Engineer: The target is the Inhibitor I9 domain-containing protein from Tulasnella calospora MUT 4182.

Target sequence: MSTTGTPTAPRGDGSANYIVVFKTNATQDEISSFIRGVKDQGATVNHTYTNAFKGFSAMMKPAHMRSLREHNIIEYIEPDQIVTISPANPTPQAAEPQK

Starting nanobody, numbered sequentially like the target: DVQLVESGGGLVQAGGSLRVSCAASGRTVSDLDMGWFRQAPGKEREFVAAIRGSGGYTYYADSVKGRFTISRDSAKNTVYLQMNSLKPEDTAVYYCAAGPDLNVLLALKAGGYSYWGQGTQVTVSS

Here is the predicted structure of the unmutated complex.
């Protein structure tokens, strides 16, 4: 598996870490059912978030992530970057015009 | 190269309101993830509010949710924090922060941001 080009830490099966953000109007029942469904389909849920936003992080294949993005309670999905910022992470940055 | 200058801090009585501003230069505020953090004496800098560059989604610490509102004005290239129902516990130096291309988790952490202002003091008297 040699074609992974994302800052996500992919596994050998093509899975990557994603952050799934629910719409603010998603109910707790909808969220709980959604997360159970995601686990049942083979994703590994790492954390759930209820504080500043409603969401979860999970490892899943890109095709699975794309199917979730279409669900009506999902606000957006984005890559879960490495928790440490990033001495090794190439920051796409306003400060890059160093030259 | 992004520069941030906060203003609008001051002394206000408990229950009052105050708006702090963060004027940005170098980049358009709608192209940046922007956040407000605060630091009381002897405490670590803590997350207050964020507005995402893409989509304009906003996030708040539980301690301020319902009382504070983050917003932006692209014409003035400025981000605001409207603080209502202020409590003595809100007393702190408030810092504006900016970073390109964060994710929601990084936008909630001080360490996710590359650019910082010098801060503006907010003092809430009892």

Analyst: All structures and binding effects here are computed, not measured.

Engineer: Compared with the starting binder, does Asp101Arg + Leu106Gln improve predicted binding?

Analyst: Yes, it improves. In CDR3, Leu106 only grazes the target, whereas Gln106 hydrogen-bonds to the backbone of target Ile82. Arg101 brushes Ile82, and binder Asn103 now rests against it. Neither substitution earns sole credit, and both enter the parent sequence, the best design so far.

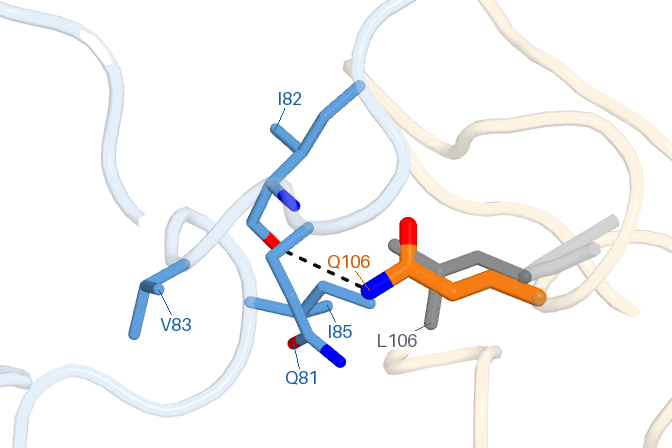
Leu106Gln beside target Gln81, Ile82, Val83 and Ile85, with the old side chain gray, the new one orange and target residues blue. Dashes in these pictures mark polar contacts in a single prediction; only those that persist from model to model count as bonds in the text.

Engineer: Would Tyr59Trp + Arg101His tighten or loosen the modelled grip?

Analyst: Loosen it greatly, so the parent stays. In CDR2, Tyr59 lies against target Phe53 and Tyr76 and hydrogen-bonds to the latter. Tryptophan, lacking the hydroxyl, keeps only Phe53. His101 makes no lasting contact, and the binder shifts.

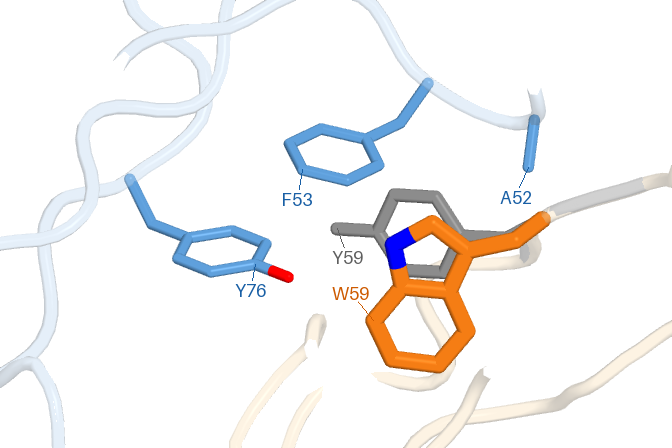
Tyr59Trp with target Ala52, Phe53 and Tyr76, the old binder overlaid on the new pose.

Engineer: Is Tyr57His + Asn103Tyr expected to increase affinity?

Analyst: No, a large decrease is expected. In the parent, CDR2's Tyr57 covers target Glu75 and Tyr76, while Asn103 hydrogen-bonds to the target backbone at Pro79 and Asp80. The variant has no reliable placement, so new contacts can't be read.

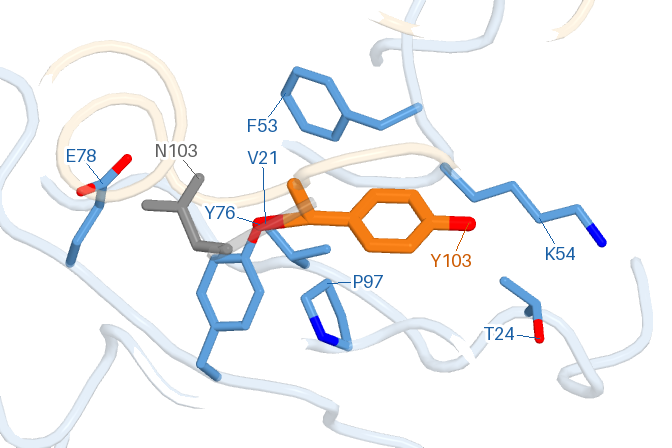
Asn103Tyr with target residues including Phe53, Tyr76 and Glu78.

Engineer: If built, would Tyr57His + Gln106Leu outbind the parent sequence?

Analyst: Probably not; it is predicted to fall short. His57 keeps tyrosine's neighbours and adds a hydrogen bond to target Glu75. But Leu106 cannot make glutamine's bond to target Ile82, and as the binder shifts, its Asn103 loses Asp80 and Ile82.

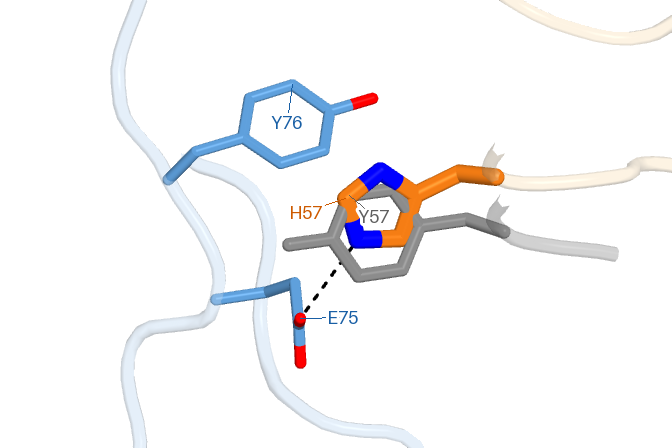
Tyr57His beside target Glu75 and Tyr76.

Engineer: Does Tyr57Leu + Arg101Tyr improve predicted binding?

Analyst: No, it declines. Leu57 still meets target Glu75 and Tyr76, though a branched chain may fit there less well than tyrosine's ring. Tyr101 loses arginine's light touch on target Ile82, as does Asn103 its contact there, and the pose moves. Either substitution could be responsible.

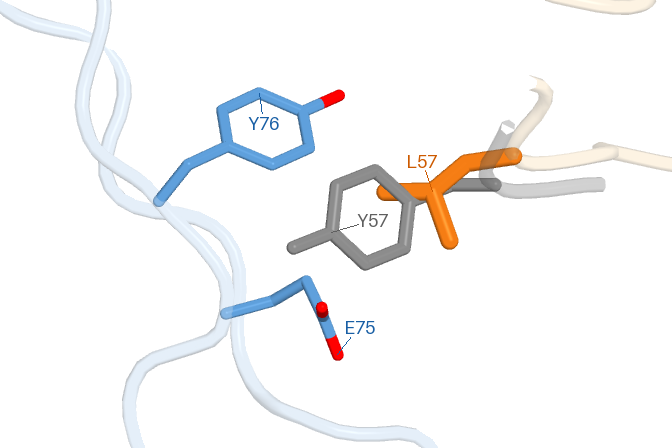
Tyr57Leu beside target Glu75 and Tyr76.

Engineer: Would Ser54Phe tighten or loosen the modelled grip?

Analyst: Tighten it, so Phe54 joins the parent sequence. Serine at this CDR2 position has no stable contact, while phenylalanine settles against target Tyr76. That aromatic contact apparently outweighs the losses: binder Tyr59 stops leaning on Tyr76, and Asn103 lets go of Asp80 and Ile82.

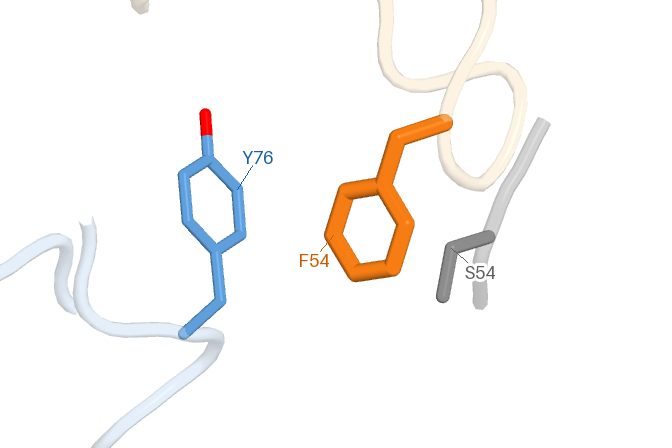
Ser54Phe beside target Tyr76.

Engineer: Is Gly55Arg expected to increase affinity?

Analyst: No, a large decrease is expected. Neither residue engages the target, yet the binder moves, parting its Phe54 from target Tyr76 and breaking a hydrogen bond from its Tyr57 to Glu75. The effect looks indirect, perhaps through CDR2's shape.

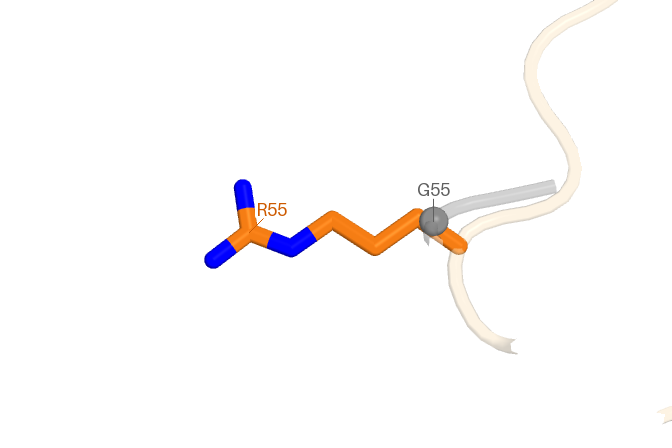
Gly55Arg, the old binder overlaid on the new pose, with no target residue near enough to draw.

Engineer: If built, would Arg101Lys + Leu105Phe outbind the parent?

Analyst: Probably not; it is predicted to fall far short, with no dependable pose. Arg101 has no steady contact in this parent, but CDR3's Leu105 nestles among target Ile19, Tyr49 and Phe53. Phenylalanine may be too bulky for that hydrophobic patch, though it isn't tested alone.

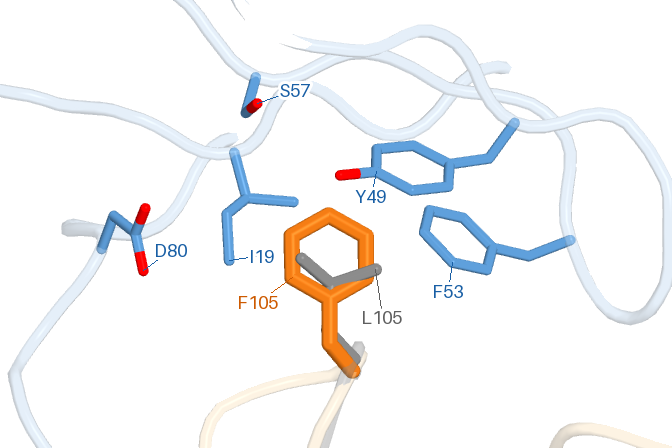
Leu105Phe with target residues including Ile19, Tyr49 and Phe53.

Engineer: Does Arg27Trp + Arg101Trp improve predicted binding?

Analyst: No, it declines. Position 27, in CDR1, stays off the target either way, and Trp101 merely skims target Ile82, Gln93 and Ala95. The pose changes, but these contacts don't explain the loss.

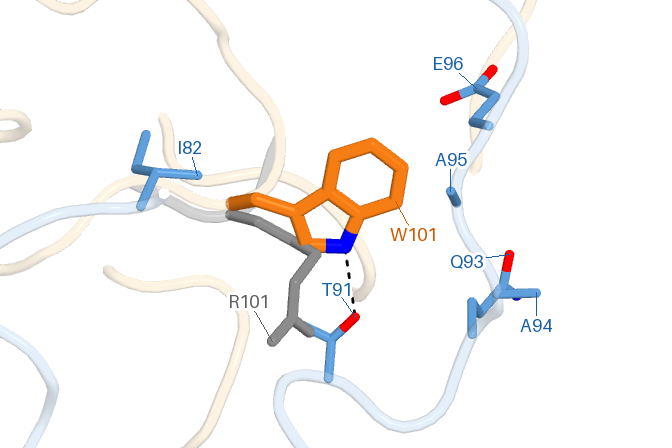
Arg101Trp near target residues including Ile82, Gln93 and Ala95, the old binder overlaid on the new pose.

Engineer: Would Arg52Ser + Asn103Gln tighten or loosen the modelled grip?

Analyst: Loosen it greatly, leaving the placement uncertain. CDR2's Arg52 forms a salt bridge with target Glu78 and a hydrogen bond to Tyr76; serine is short and uncharged. Glutamine's extra length may also spoil Asn103's bond to the backbone of target Pro79.

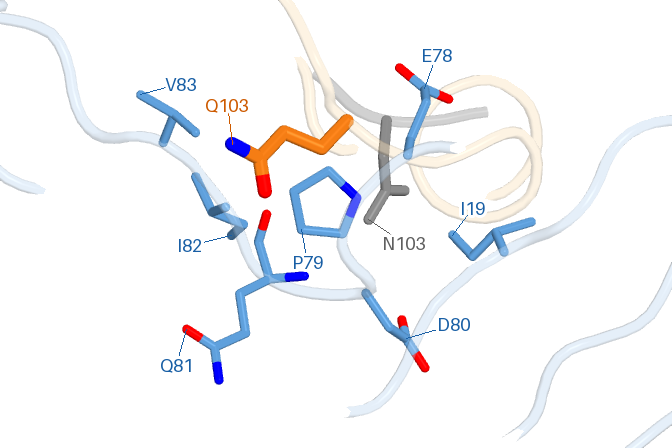
Asn103Gln overlaid on the parent's pose, near target residues including Ile19, Glu78 and Pro79.

Engineer: Is Gly53Ser + Gly55Arg expected to increase affinity?

Analyst: Yes, an increase is expected, and both enter the parent sequence. The binder repositions, but neither position holds the target before or after, so contacts don't explain the gain. Since Gly55Arg alone fares much worse, Ser53 changes the result, perhaps by altering the loop's conformation. Whether it helps alone is unknown.

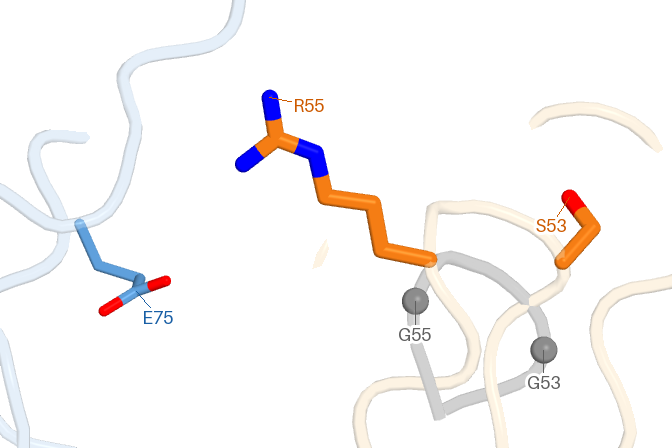
Gly53Ser + Gly55Arg with target Glu75.

Engineer: If built, would Leu105Phe + Leu108Arg outbind this parent?

Analyst: Probably not; it is predicted to fall far short, without a trustworthy pose. CDR3's Leu108 sits against target Ala52 and Phe53, a nonpolar surface likely to disfavor arginine's charge. Phe105 again appears in a heavy loss, but still with a partner.

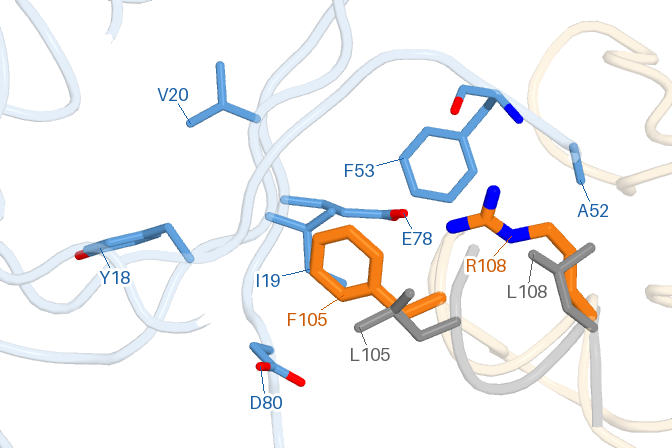
Leu105Phe + Leu108Arg overlaid on the parent's pose, near target residues including Ile19, Ala52 and Phe53.

Engineer: Does Leu108Val improve predicted binding?

Analyst: No, it declines. Valine keeps target Ala52 but loses Phe53. It is still hydrophobic, so the shortfall is probably reach.

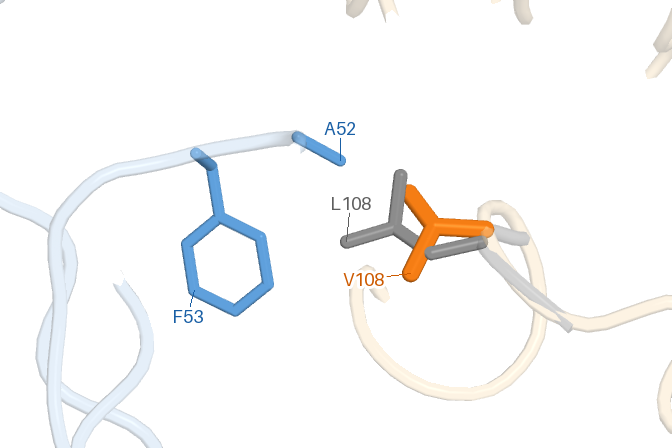
Leu108Val beside target Ala52 and Phe53, the old binder overlaid on the new pose.

Engineer: Would Phe54Val + Tyr59Trp tighten or loosen the modelled grip?

Analyst: Loosen it greatly. Val54 gives up phenylalanine's contact with target Tyr76. Trp59 touches both Phe53 and Tyr76 but again lacks tyrosine's hydrogen bond. In the shifted pose, binder Asn103 regains its bond to target Asp80, evidently not enough to compensate.

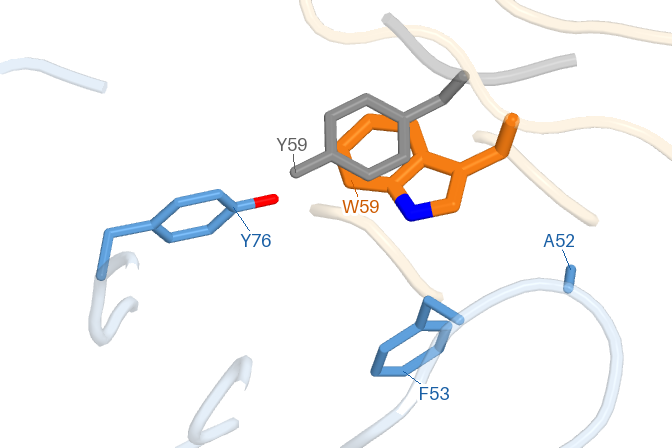
Tyr59Trp beside target Ala52, Phe53 and Tyr76.

Engineer: Is Leu108Thr expected to increase affinity?

Analyst: No, a decrease is expected. Like valine, threonine holds target Ala52 and loses Phe53, here with a change of pose. The shared loss suggests that leucine's length matters.

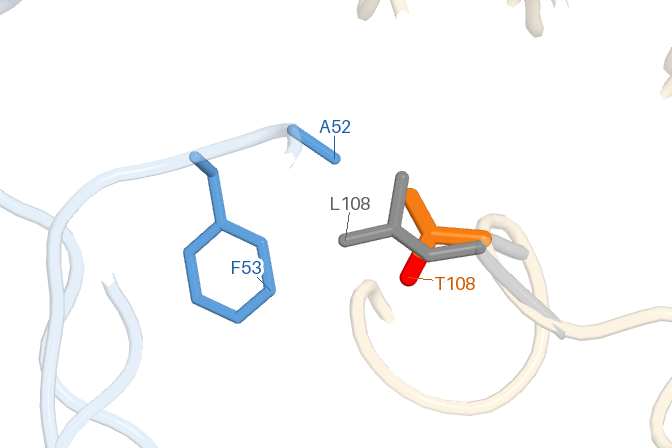
Leu108Thr beside target Ala52 and Phe53, the old binder overlaid on the new pose.

Engineer: If built, would Asn103Asp outbind the parent?

Analyst: Probably not; it is predicted to fall short. Asparagine touches target Ile19 and Glu78 and hydrogen-bonds to the Pro79 backbone. Aspartate keeps Ile19 but moves to Gln81, bonding to that backbone instead as the binder shifts. Its negative charge lies near target Asp80, so repulsion probably contributes.

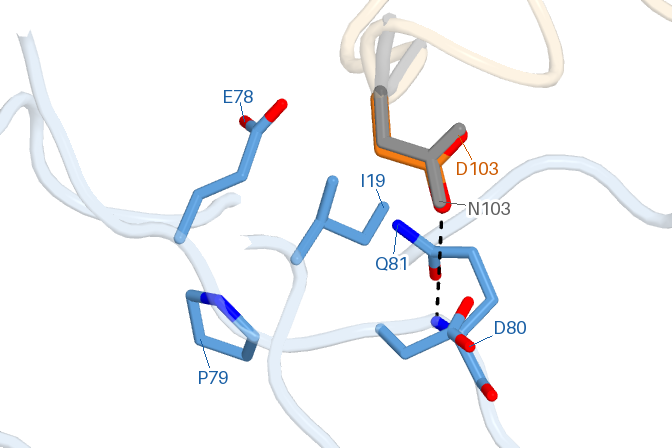
Asn103Asp with target Ile19 and Glu78 through Gln81, the old binder overlaid on the new pose.

Engineer: Does Asn103Tyr alone improve predicted binding?

Analyst: No, it declines sharply, and no credible pose emerges. A large ring probably cannot fit where asparagine's small amide meets the target backbone. This substitution could by itself account for the earlier loss alongside Tyr57His.

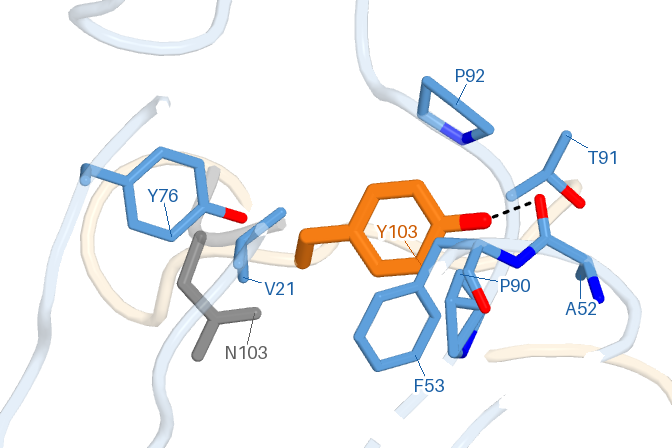
Asn103Tyr with target residues including Val21, Phe53 and Tyr76.

Engineer: Which design is best overall?

Analyst: The one carrying Gly53Ser + Ser54Phe + Gly55Arg + Asp101Arg + Leu106Gln. It is predicted to bind far better than the start, with a confidently modelled interface.

Final sequence: DVQLVESGGGLVQAGGSLRVSCAASGRTVSDLDMGWFRQAPGKEREFVAAIRSFRGYTYYADSVKGRFTISRDSAKNTVYLQMNSLKPEDTAVYYCAAGPRLNVLQALKAGGYSYWGQGTQVTVSS

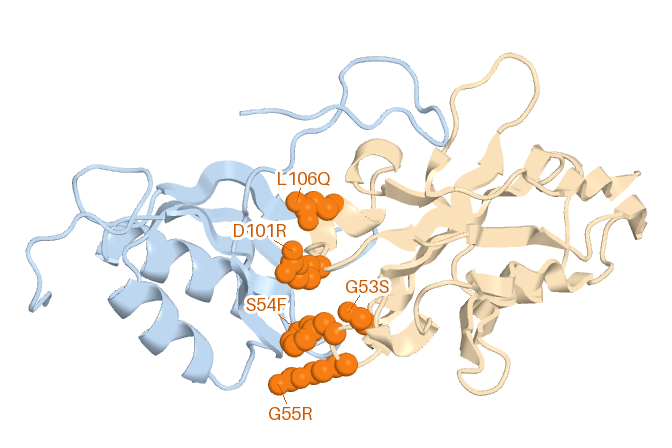
The final complex, target pale blue and binder pale orange, with side chains that differ from the start as orange spheres.

Engineer: What does this target want from a binder?

Analyst: The predictions favor hydrophobic CDR3 side chains: Val104 and Leu105 against target Ile19 and Phe53, with Leu105 also reaching Tyr49, and Leu108 spanning Ala52 and Phe53. Small, neutral Asn103 bonds to the target's Pro79 backbone, and Val104's backbone bonds to Glu78.

In CDR2, they favor aromatic Phe54 and Tyr57 around target Tyr76, hydrogen bonds from Tyr57 to Glu75 and from Tyr59 to Tyr76, and positive Arg52 opposite Glu78. At the edges, binder Gln106 ends up against target Val83, and framework Asp62 against Asn51.

They disfavor a bulky or acidic residue at binder position 103, a shorter one at 108, and Arg55 without Ser53. Trp59, Phe105, Arg108, Ser52 and replacements for Tyr57 also look best avoided, though that evidence comes only from paired substitutions.